Designing a minibinder against an AraC family regulator

The target was an AraC family transcriptional regulator from an unclassified Novosphingobium, possibly a single domain of it: MRFDPELKGEIPAAADSVRGPWKRVVRAVLDLAGPEAQLVRHAETPWASVTFSGARHTIVLGFEGEQAMDAADLFIFALPDHEFTISGRLVADATIRAVDQNMQPSPRVQVEAELLVLDDV

The starting design was an 82-residue minibinder: MRVRIRIRVPEDIQRNIRAFRRLKPRLERRLRVRLRLRVESPRELVITVERLPGADPDAPLKAAASLVAVFAAFSPGTFEVE

This is the structural model for those sequences.
């Protein structure tokens, strides 16, 4: 399977390009997760139905070190019920898809979140 | 006109309830319908869609289709439209 660069990284320079709203979604998730969270990966797949359009976002956050473990737990607990306020967007669903934890050589957790984000106009 | 959607999910109806709460005011405004949700059991809910005056005749079906599409995007389940 070929490597897909659009799924690999943060692309801050593309923030004002074709999909400016993705930056607002990522920022809102990072604001919830707190300053100890680091963005590892973001991917966006367009989604549409008869009435709504939008995208499915996959956001992977990293938490490293003992001091970051409580932040990871709080983020995992809070995400599904969090009411995001993102201009022009509705987060219809937010869920934790996966949690990958390693304790060696130091504690580290990666949390994969998936959000269904609709255009709210 | 009135449409009912019965939803049975294998897991957690709370995701569907949260999504419904978020979608309700948008669908009601866009389609001029009234949406109501009733929990039948821990894994079953019913949504009733009523057409309001001035709405298109197919607005209840459009609202139902939109709800089903959003729910299907994040969880498996069965949907029965009446």
């Amino acid at each position: 399977m070929r490597f897909d660069p659009e799924l690999k990284g943060e692309i801050p320079a593309a923030a004002d390009s074709v999909r400016g709203p993705w930056k607002r979604v990522v920022r809102a998730v990072l604001d919830l997760a707190g300053p100890e969270a680091q963005l590892v990966r973001h991917a966006e797949t367009p989604w549409a139905s008869v009435t709504f359009s939008g995208a499915r976002h996959t956001i992977v956050l990293g938490f490293e070190g003992e001091q970051a473990m409580d932040a990871a737990d709080l983020f995992i607990f809070a995400l599904p019920d969090h009411e995001f306020t993102i201009s022009g967007r509705l987060v219809a669903d937010a869920t934790i898809r996966a949690v990958d934890q390693n304790m060696q050589p130091s504690p580290r957790v990666q949390v994969e979140a998936e959000l269904l984000v609709l255009d709210d106009v | 006109m009135r449409v009912r959607i019965r939803i049975r999910v294998p897991e957690d109806i709370q995701r569907n309830i949260r999504a419904f709460r978020r979608l309700k005011p948008r669908l009601e405004r866009r389609l001029r319908v009234r949406l109501r949700l009733r929990v039948e059991s821990p894994r079953e809910l019913v949504i009733t869609v009523e057409r309001l005056p001035g709405a298109d005749p197919d607005a209840p079906l459009k609202a139902a289709a939109s709800l089903v599409a959003v729910f299907a995007a994040f969880s498996p389940g069965t949907f029965e439209v009446e």

The site had an acidic side, with target Asp81, Glu83, Asp93 and Asp120, and a loop from Ser49 to Phe52 near Trp47. The binder's first helix paired Arg15, Arg18, Arg22 and Arg26 with Asp93, Asp81, Glu83 and Asp120, respectively, and laid Leu23, Leu27 and Arg30 against Phe52. Its second helix reached target Thr51 through Ser66, Trp47 through Ala73 and Asp93 through Phe74.

All structures and outcomes here were computed, and experiments might tell a different story. Each round mutated the best design so far, the incumbent, and was compared with it.

Round one tried Arg22→Met and Leu23→Met, and there was reason to expect much weaker binding. Met23 still lay against target Phe52, but Met22 merely rested on Leu90, giving up arginine's salt bridge to Glu83 and hydrogen bond to the Ala92 backbone. Losing those polar links probably explained much of the decline.

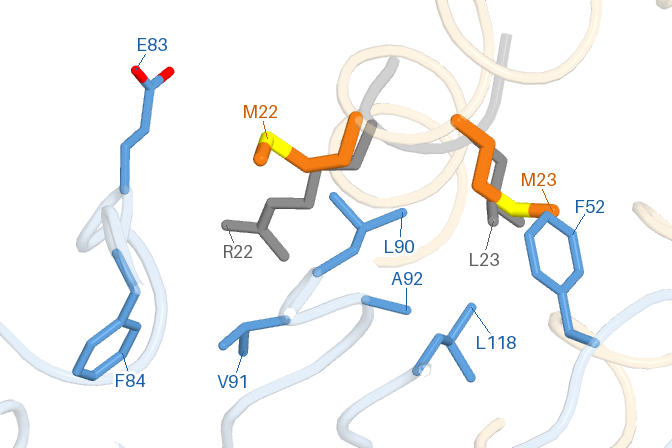
Arg22→Met and Leu23→Met near target Phe52, Glu83 and Leu90, with old side chains gray, new ones orange and target residues blue. Here and below, any dashes link polar atoms that lie close in one sampled model; some don't hold up in repeat predictions, and the text doesn't count them.

In round two, Ala19→Leu with Leu23→Met left a far weaker predicted binder. No reliable bound arrangement emerged. Ala19 had only grazed target Ala92, so leucine may have crowded that spot, although Met23, shared with the previous round, was also a suspect.

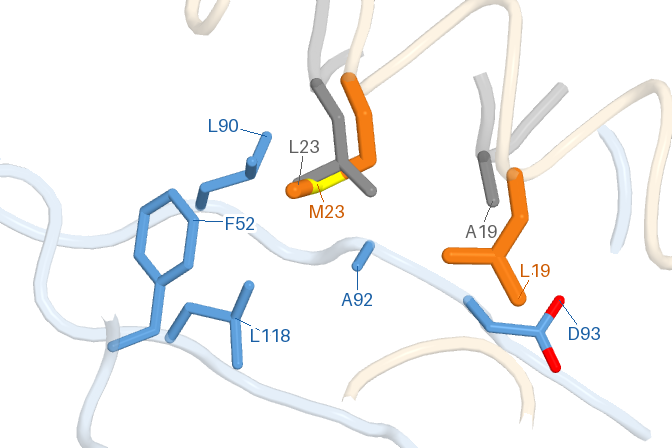
Ala19→Leu and Leu23→Met near target Phe52, Ala92 and Asp93.

Round three brought Ala65→Gly and Ser66→Asp, and the takeaway was a large improvement in predicted binding. Ser66 had hydrogen-bonded only to target Thr51. Asp66 bonded to Ser49, Thr51 and the backbone of Val50 and Thr51, while Gly65 just brushed Val50. A carboxylate can accept hydrogen bonds from several hydroxyls and backbone amides, which plausibly suited this loop, though glycine's share was not separated. Binder Arg22 also gained a bond to the target His82 backbone. This design became the incumbent.

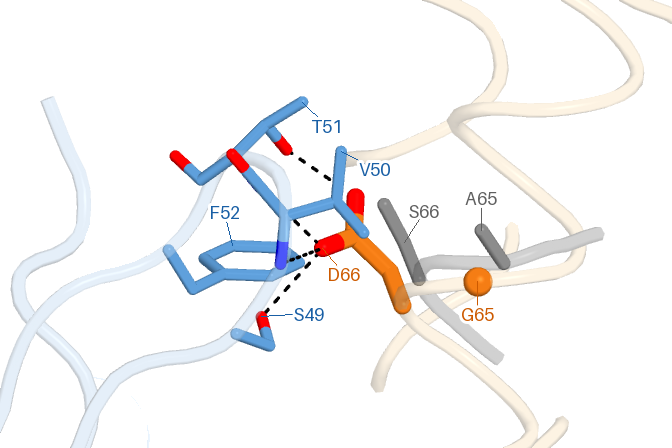
Ala65→Gly and Ser66→Asp beside target Ser49, Val50, Thr51 and Phe52.

Round four evaluated Ile7→Val and Val9→Ile, and the result was modelled to bind about as tightly as the incumbent. These binder positions, in the first strand and the following loop, made no lasting target contact before or after. Neither mutation was kept.

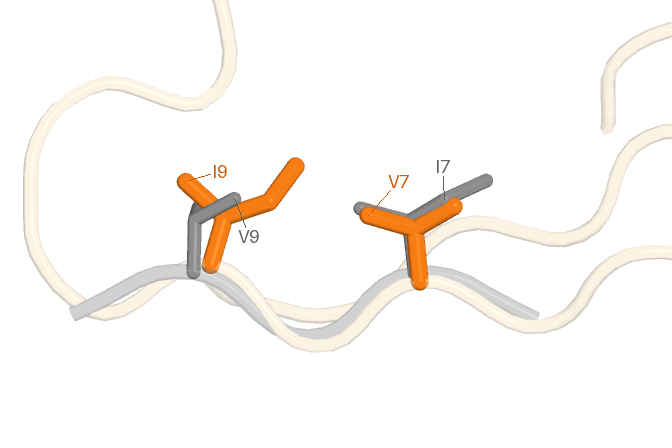
Ile7→Val and Val9→Ile, with no target residue near enough to show.

In round five, Ile7→Val with Glu80→Ile was expected to make binding neither stronger nor weaker. Binder position 80, in the fourth strand, also stayed clear of the target, so removing its charge apparently mattered little. The incumbent stood.

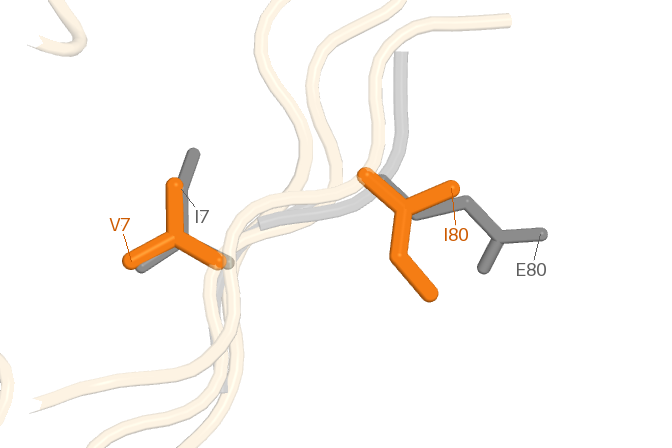
Ile7→Val and Glu80→Ile, with no target residue within drawing range.

In round six, Arg15→Tyr, Arg22→Gln and Ala73→Leu left a much weaker binder in the prediction. Tyr15 and Gln22 only skimmed the target, forfeiting the salt bridges to Asp93 and Glu83 and Arg22's backbone bonds. Leu73 pressed against target Trp47, Arg56 and Leu116 but lost a backbone hydrogen bond to Arg56. Added hydrophobic contact seemingly could not replace the polar links.

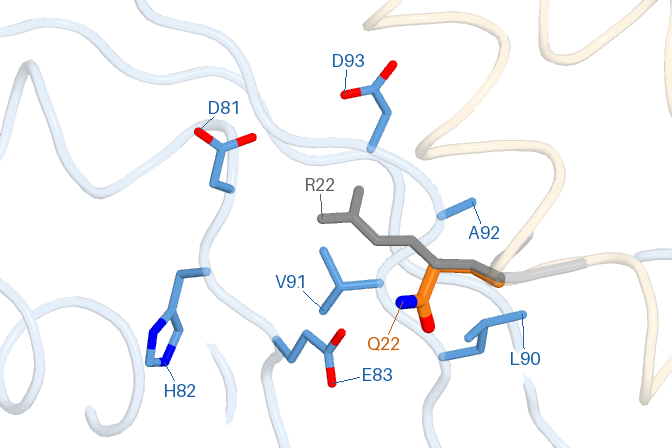
Arg22→Gln near target His82, Glu83 and Ala92.

For round seven, Leu23→Val and Leu31→Thr, the takeaway was that predicted binding held steady. Val23 still met target Phe52, while Thr31 drew back from Thr51, where leucine had rested, and a few second-helix contacts shifted. A smaller hydrophobic residue seemed adequate at position 23, but the incumbent stayed.

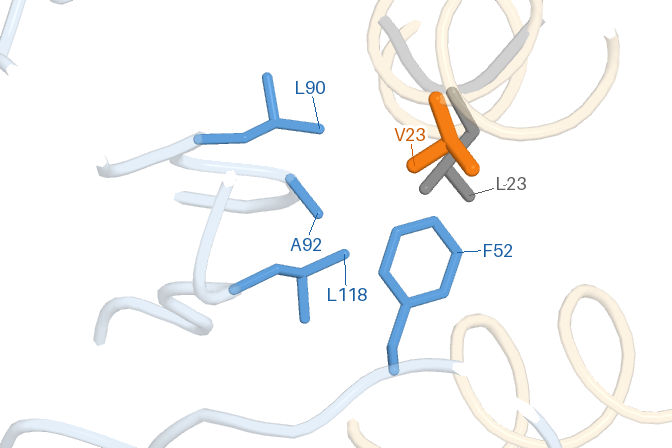
Leu23→Val near target Phe52, Leu90 and Leu118.

Round eight evaluated Arg18→Met and Lys62→Arg, yielding a far looser predicted binder than the incumbent. Arg18 had formed a salt bridge to target Asp81 and a hydrogen bond to the Pro80 backbone, and uncharged methionine made neither. Arg62 kept contact with target Val50 but not Thr51. Position 18 looked the likelier cause.

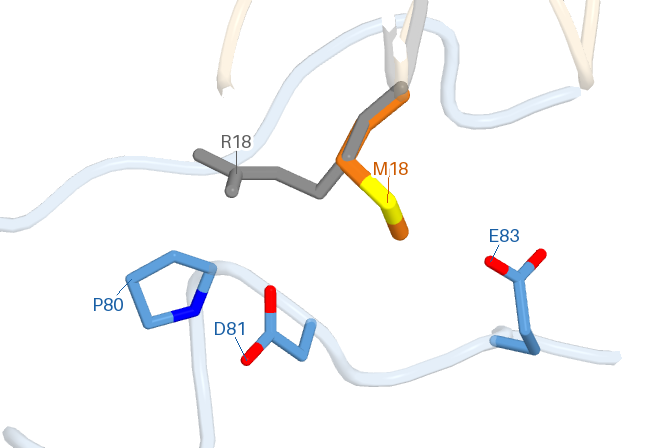
Arg18→Met beside target Pro80, Asp81 and Glu83.

Round nine combined Arg15→Ile, Arg26→Glu and Phe74→Leu, with reason to expect much weaker binding. The complex could not be modelled with confidence. The arginines had paired with target Asp93 and Asp120, and glutamate would presumably repel the latter. Leucine's own effect beside Asp93 could not be read.

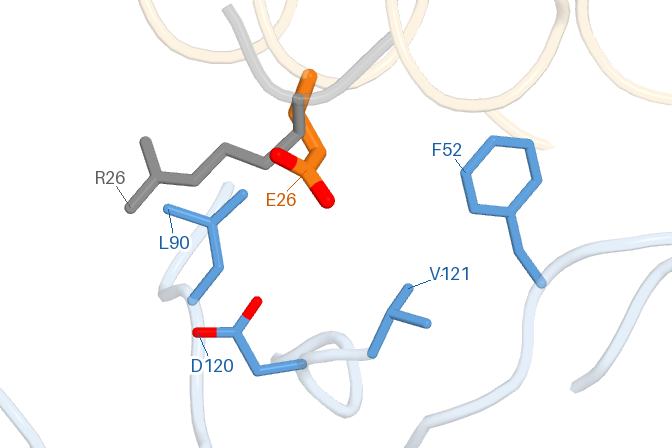
Arg26→Glu near target Leu90, Asp120 and Val121.

In round ten, Leu45→Met, Ala69→Leu and Phe74→Leu left a stronger predicted binder. Met45, in the third strand, was off the interface. Leu69 kept alanine's contact with target Ser49 but lost Trp47, and Leu74 sat against Asp93 as phenylalanine had. The contacts did not explain the gain, and all three mutations entered the new incumbent together.

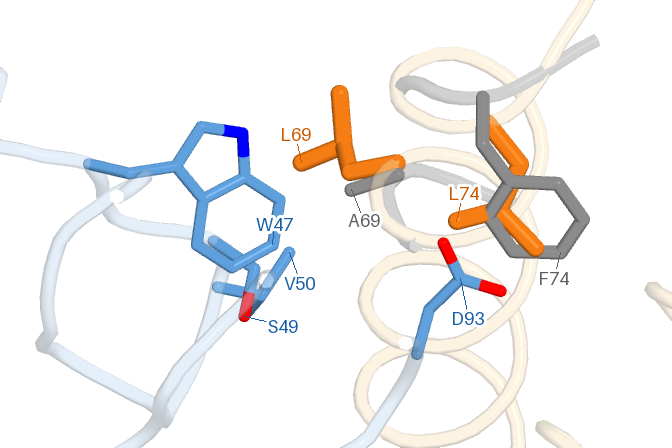
Ala69→Leu and Phe74→Leu near target Trp47, Ser49 and Asp93.

Round eleven tried Arg18→Lys, Asp66→Asn and Leu74→Ile, and the takeaway was a sharp deterioration in predicted binding. Lys18 preserved the salt bridge to target Asp81 but lost Pro80, suggesting that charge alone could not replace arginine's broad hydrogen-bonding tip. Ile74 still touched target Asp93, and Asn66 retained all of aspartate's loop contacts, though neutral hydrogen bonds may have been weaker.

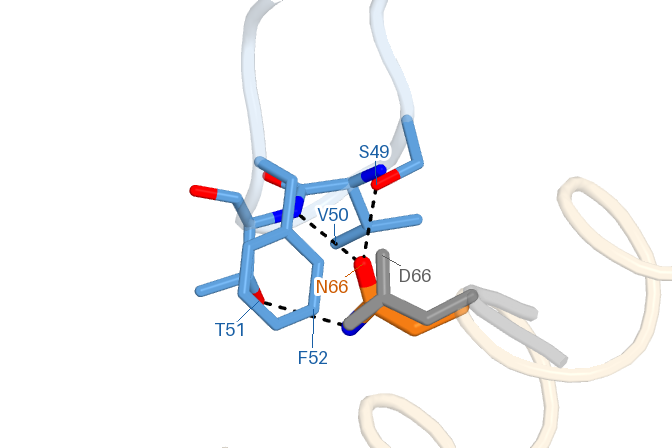
Asp66→Asn beside target Ser49, Val50, Thr51 and Phe52.

Round twelve evaluated Ala19→Arg and Arg22→Phe, and the result was computed to bind far more loosely than the incumbent. Arg19 gained a salt bridge to target Asp93. Phe22 leaned on Glu83 and Leu90, however, without arginine's salt bridge or its bonds to the Pro80, His82 and Ala92 backbone. A new charge pair nearby apparently could not compensate.

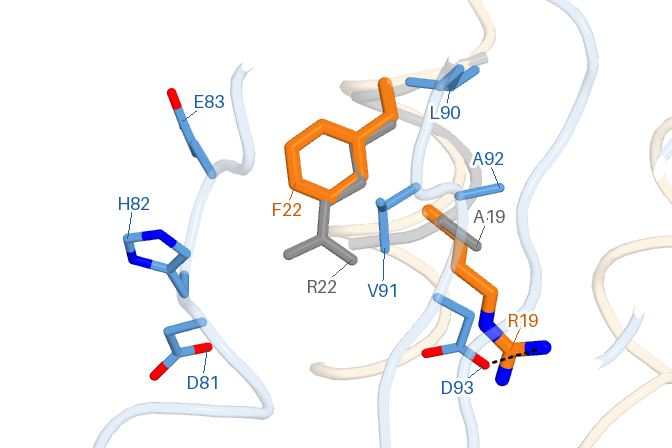
Ala19→Arg and Arg22→Phe near target Glu83, Leu90 and Asp93.

In round thirteen, Arg18→Lys, Leu69→Arg and Leu74→Asn were expected to weaken binding. Lys18 again held only target Asp81. Arg69 added contact with Trp47 and a hydrogen bond to the Ala48 backbone, and Asn74 stayed against Asp93, while binder Ala73 lost its bond to target Arg56. The decline was milder than in round eleven, perhaps because Asp66 remained or Arg69 helped.

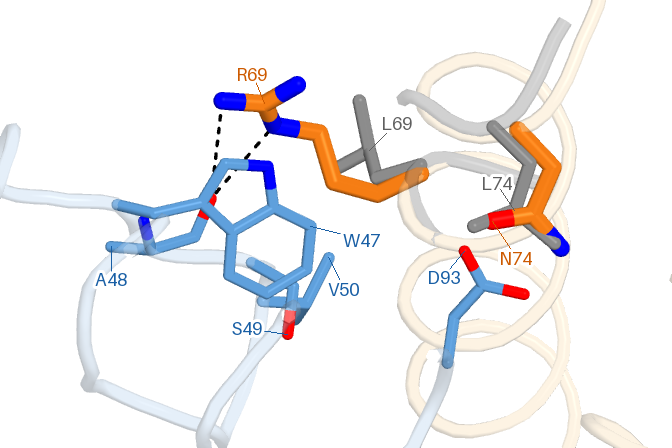
Leu69→Arg and Leu74→Asn near target Trp47, Ala48 and Asp93.

In round fourteen, Lys62→Phe and Leu69→Met left a roughly equal predicted binder. Phe62 kept target Val50 but let go of Thr51, while Met69 reached Trp47 as well as Ser49. Both positions seemed tolerant, unless their effects cancelled, and the incumbent remained.

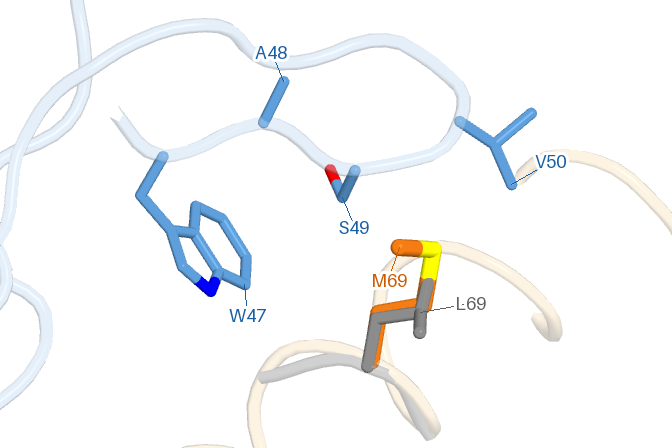
Leu69→Met beside target Trp47, Ala48, Ser49 and Val50.

For round fifteen, Arg18→Thr, Arg22→Ala and Leu74→Tyr, the takeaway was a steep fall in predicted binding. No dependable placement was found. The short, neutral residues at 18 and 22 presumably could not replace the salt bridges to target Asp81 and Glu83, leaving tyrosine's effect beside Asp93 unknown.

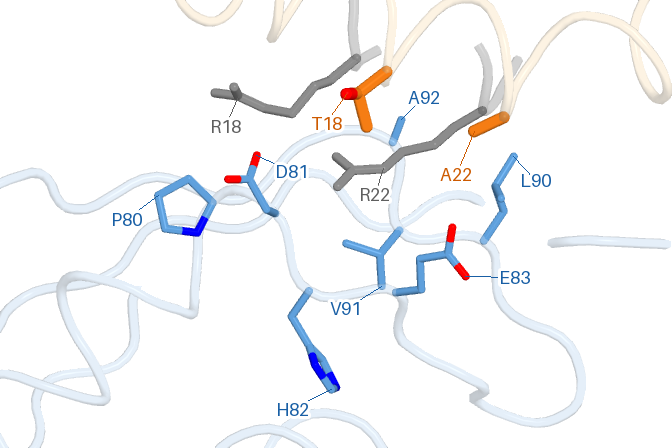
Arg18→Thr and Arg22→Ala near target Pro80, Asp81 and Glu83.

Round sixteen evaluated Arg15→Tyr, Arg22→Met and Asp66→Ile, giving a much looser predicted binder than the incumbent. The bound arrangement was again uncertain. These mutations removed the charged partners of target Asp93 and Glu83 and the side chain that hydrogen-bonded to the Ser49 loop, probably loosening both helices at once.

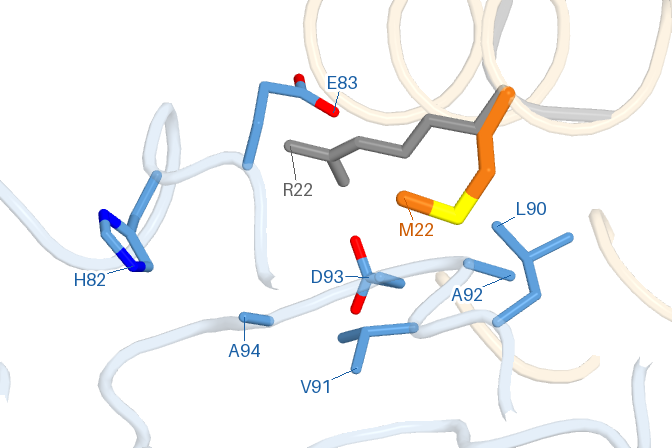
Arg22→Met, with the variant laid onto the earlier design's pose, near target His82, Glu83 and Ala92.

The best design was therefore that of round ten, carrying Leu45→Met, Ala65→Gly, Ser66→Asp, Ala69→Leu and Phe74→Leu. It had a confidently modelled interface and was predicted to bind far better than the start.

Its sequence was: MRVRIRIRVPEDIQRNIRAFRRLKPRLERRLRVRLRLRVESPREMVITVERLPGADPDAPLKAAGDLVLVFAALSPGTFEVE

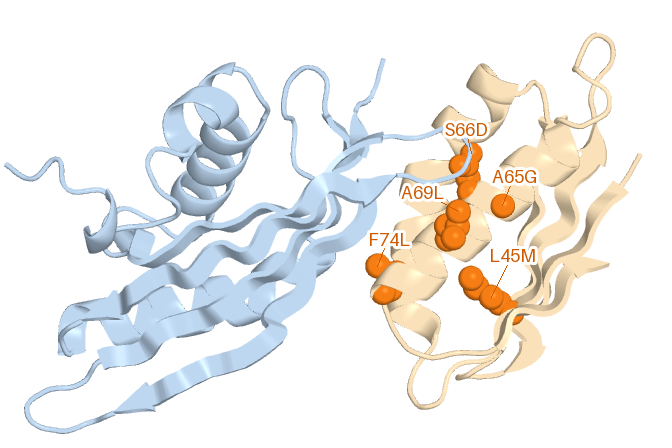
The whole final complex, with the target pale blue, the binder pale orange and side chains that differ from the start as orange spheres.

What the predictions favored on the first helix was arginine at binder positions 15, 18, 22 and 26, facing target Asp93, Asp81, Glu83 and Asp120. At 18 and 22, arginine also hydrogen-bonded to the target backbone. Every variant replacing one of these four fared worse, although each carried other mutations too. Hydrophobic side chains at 23 and 27 covered target Phe52, with leucine or valine acceptable at 23, and Arg30 bonded to the Thr51 backbone.

On the second helix, the predictions favored Asp66, alongside Gly65, to accept hydrogen bonds from the target's Ser49 to Thr51 loop. Nonpolar residues completed that face, with leucine or methionine at 69, Val70 and Ala73 against target Trp47, and Leu74 beside Asp93. The changes to avoid, on this computed evidence, were trading the four arginines for neutral or acidic residues, substituting lysine at 18, and giving up the carboxylate at 66, with bulk at 19 and methionine at 23 also suspect.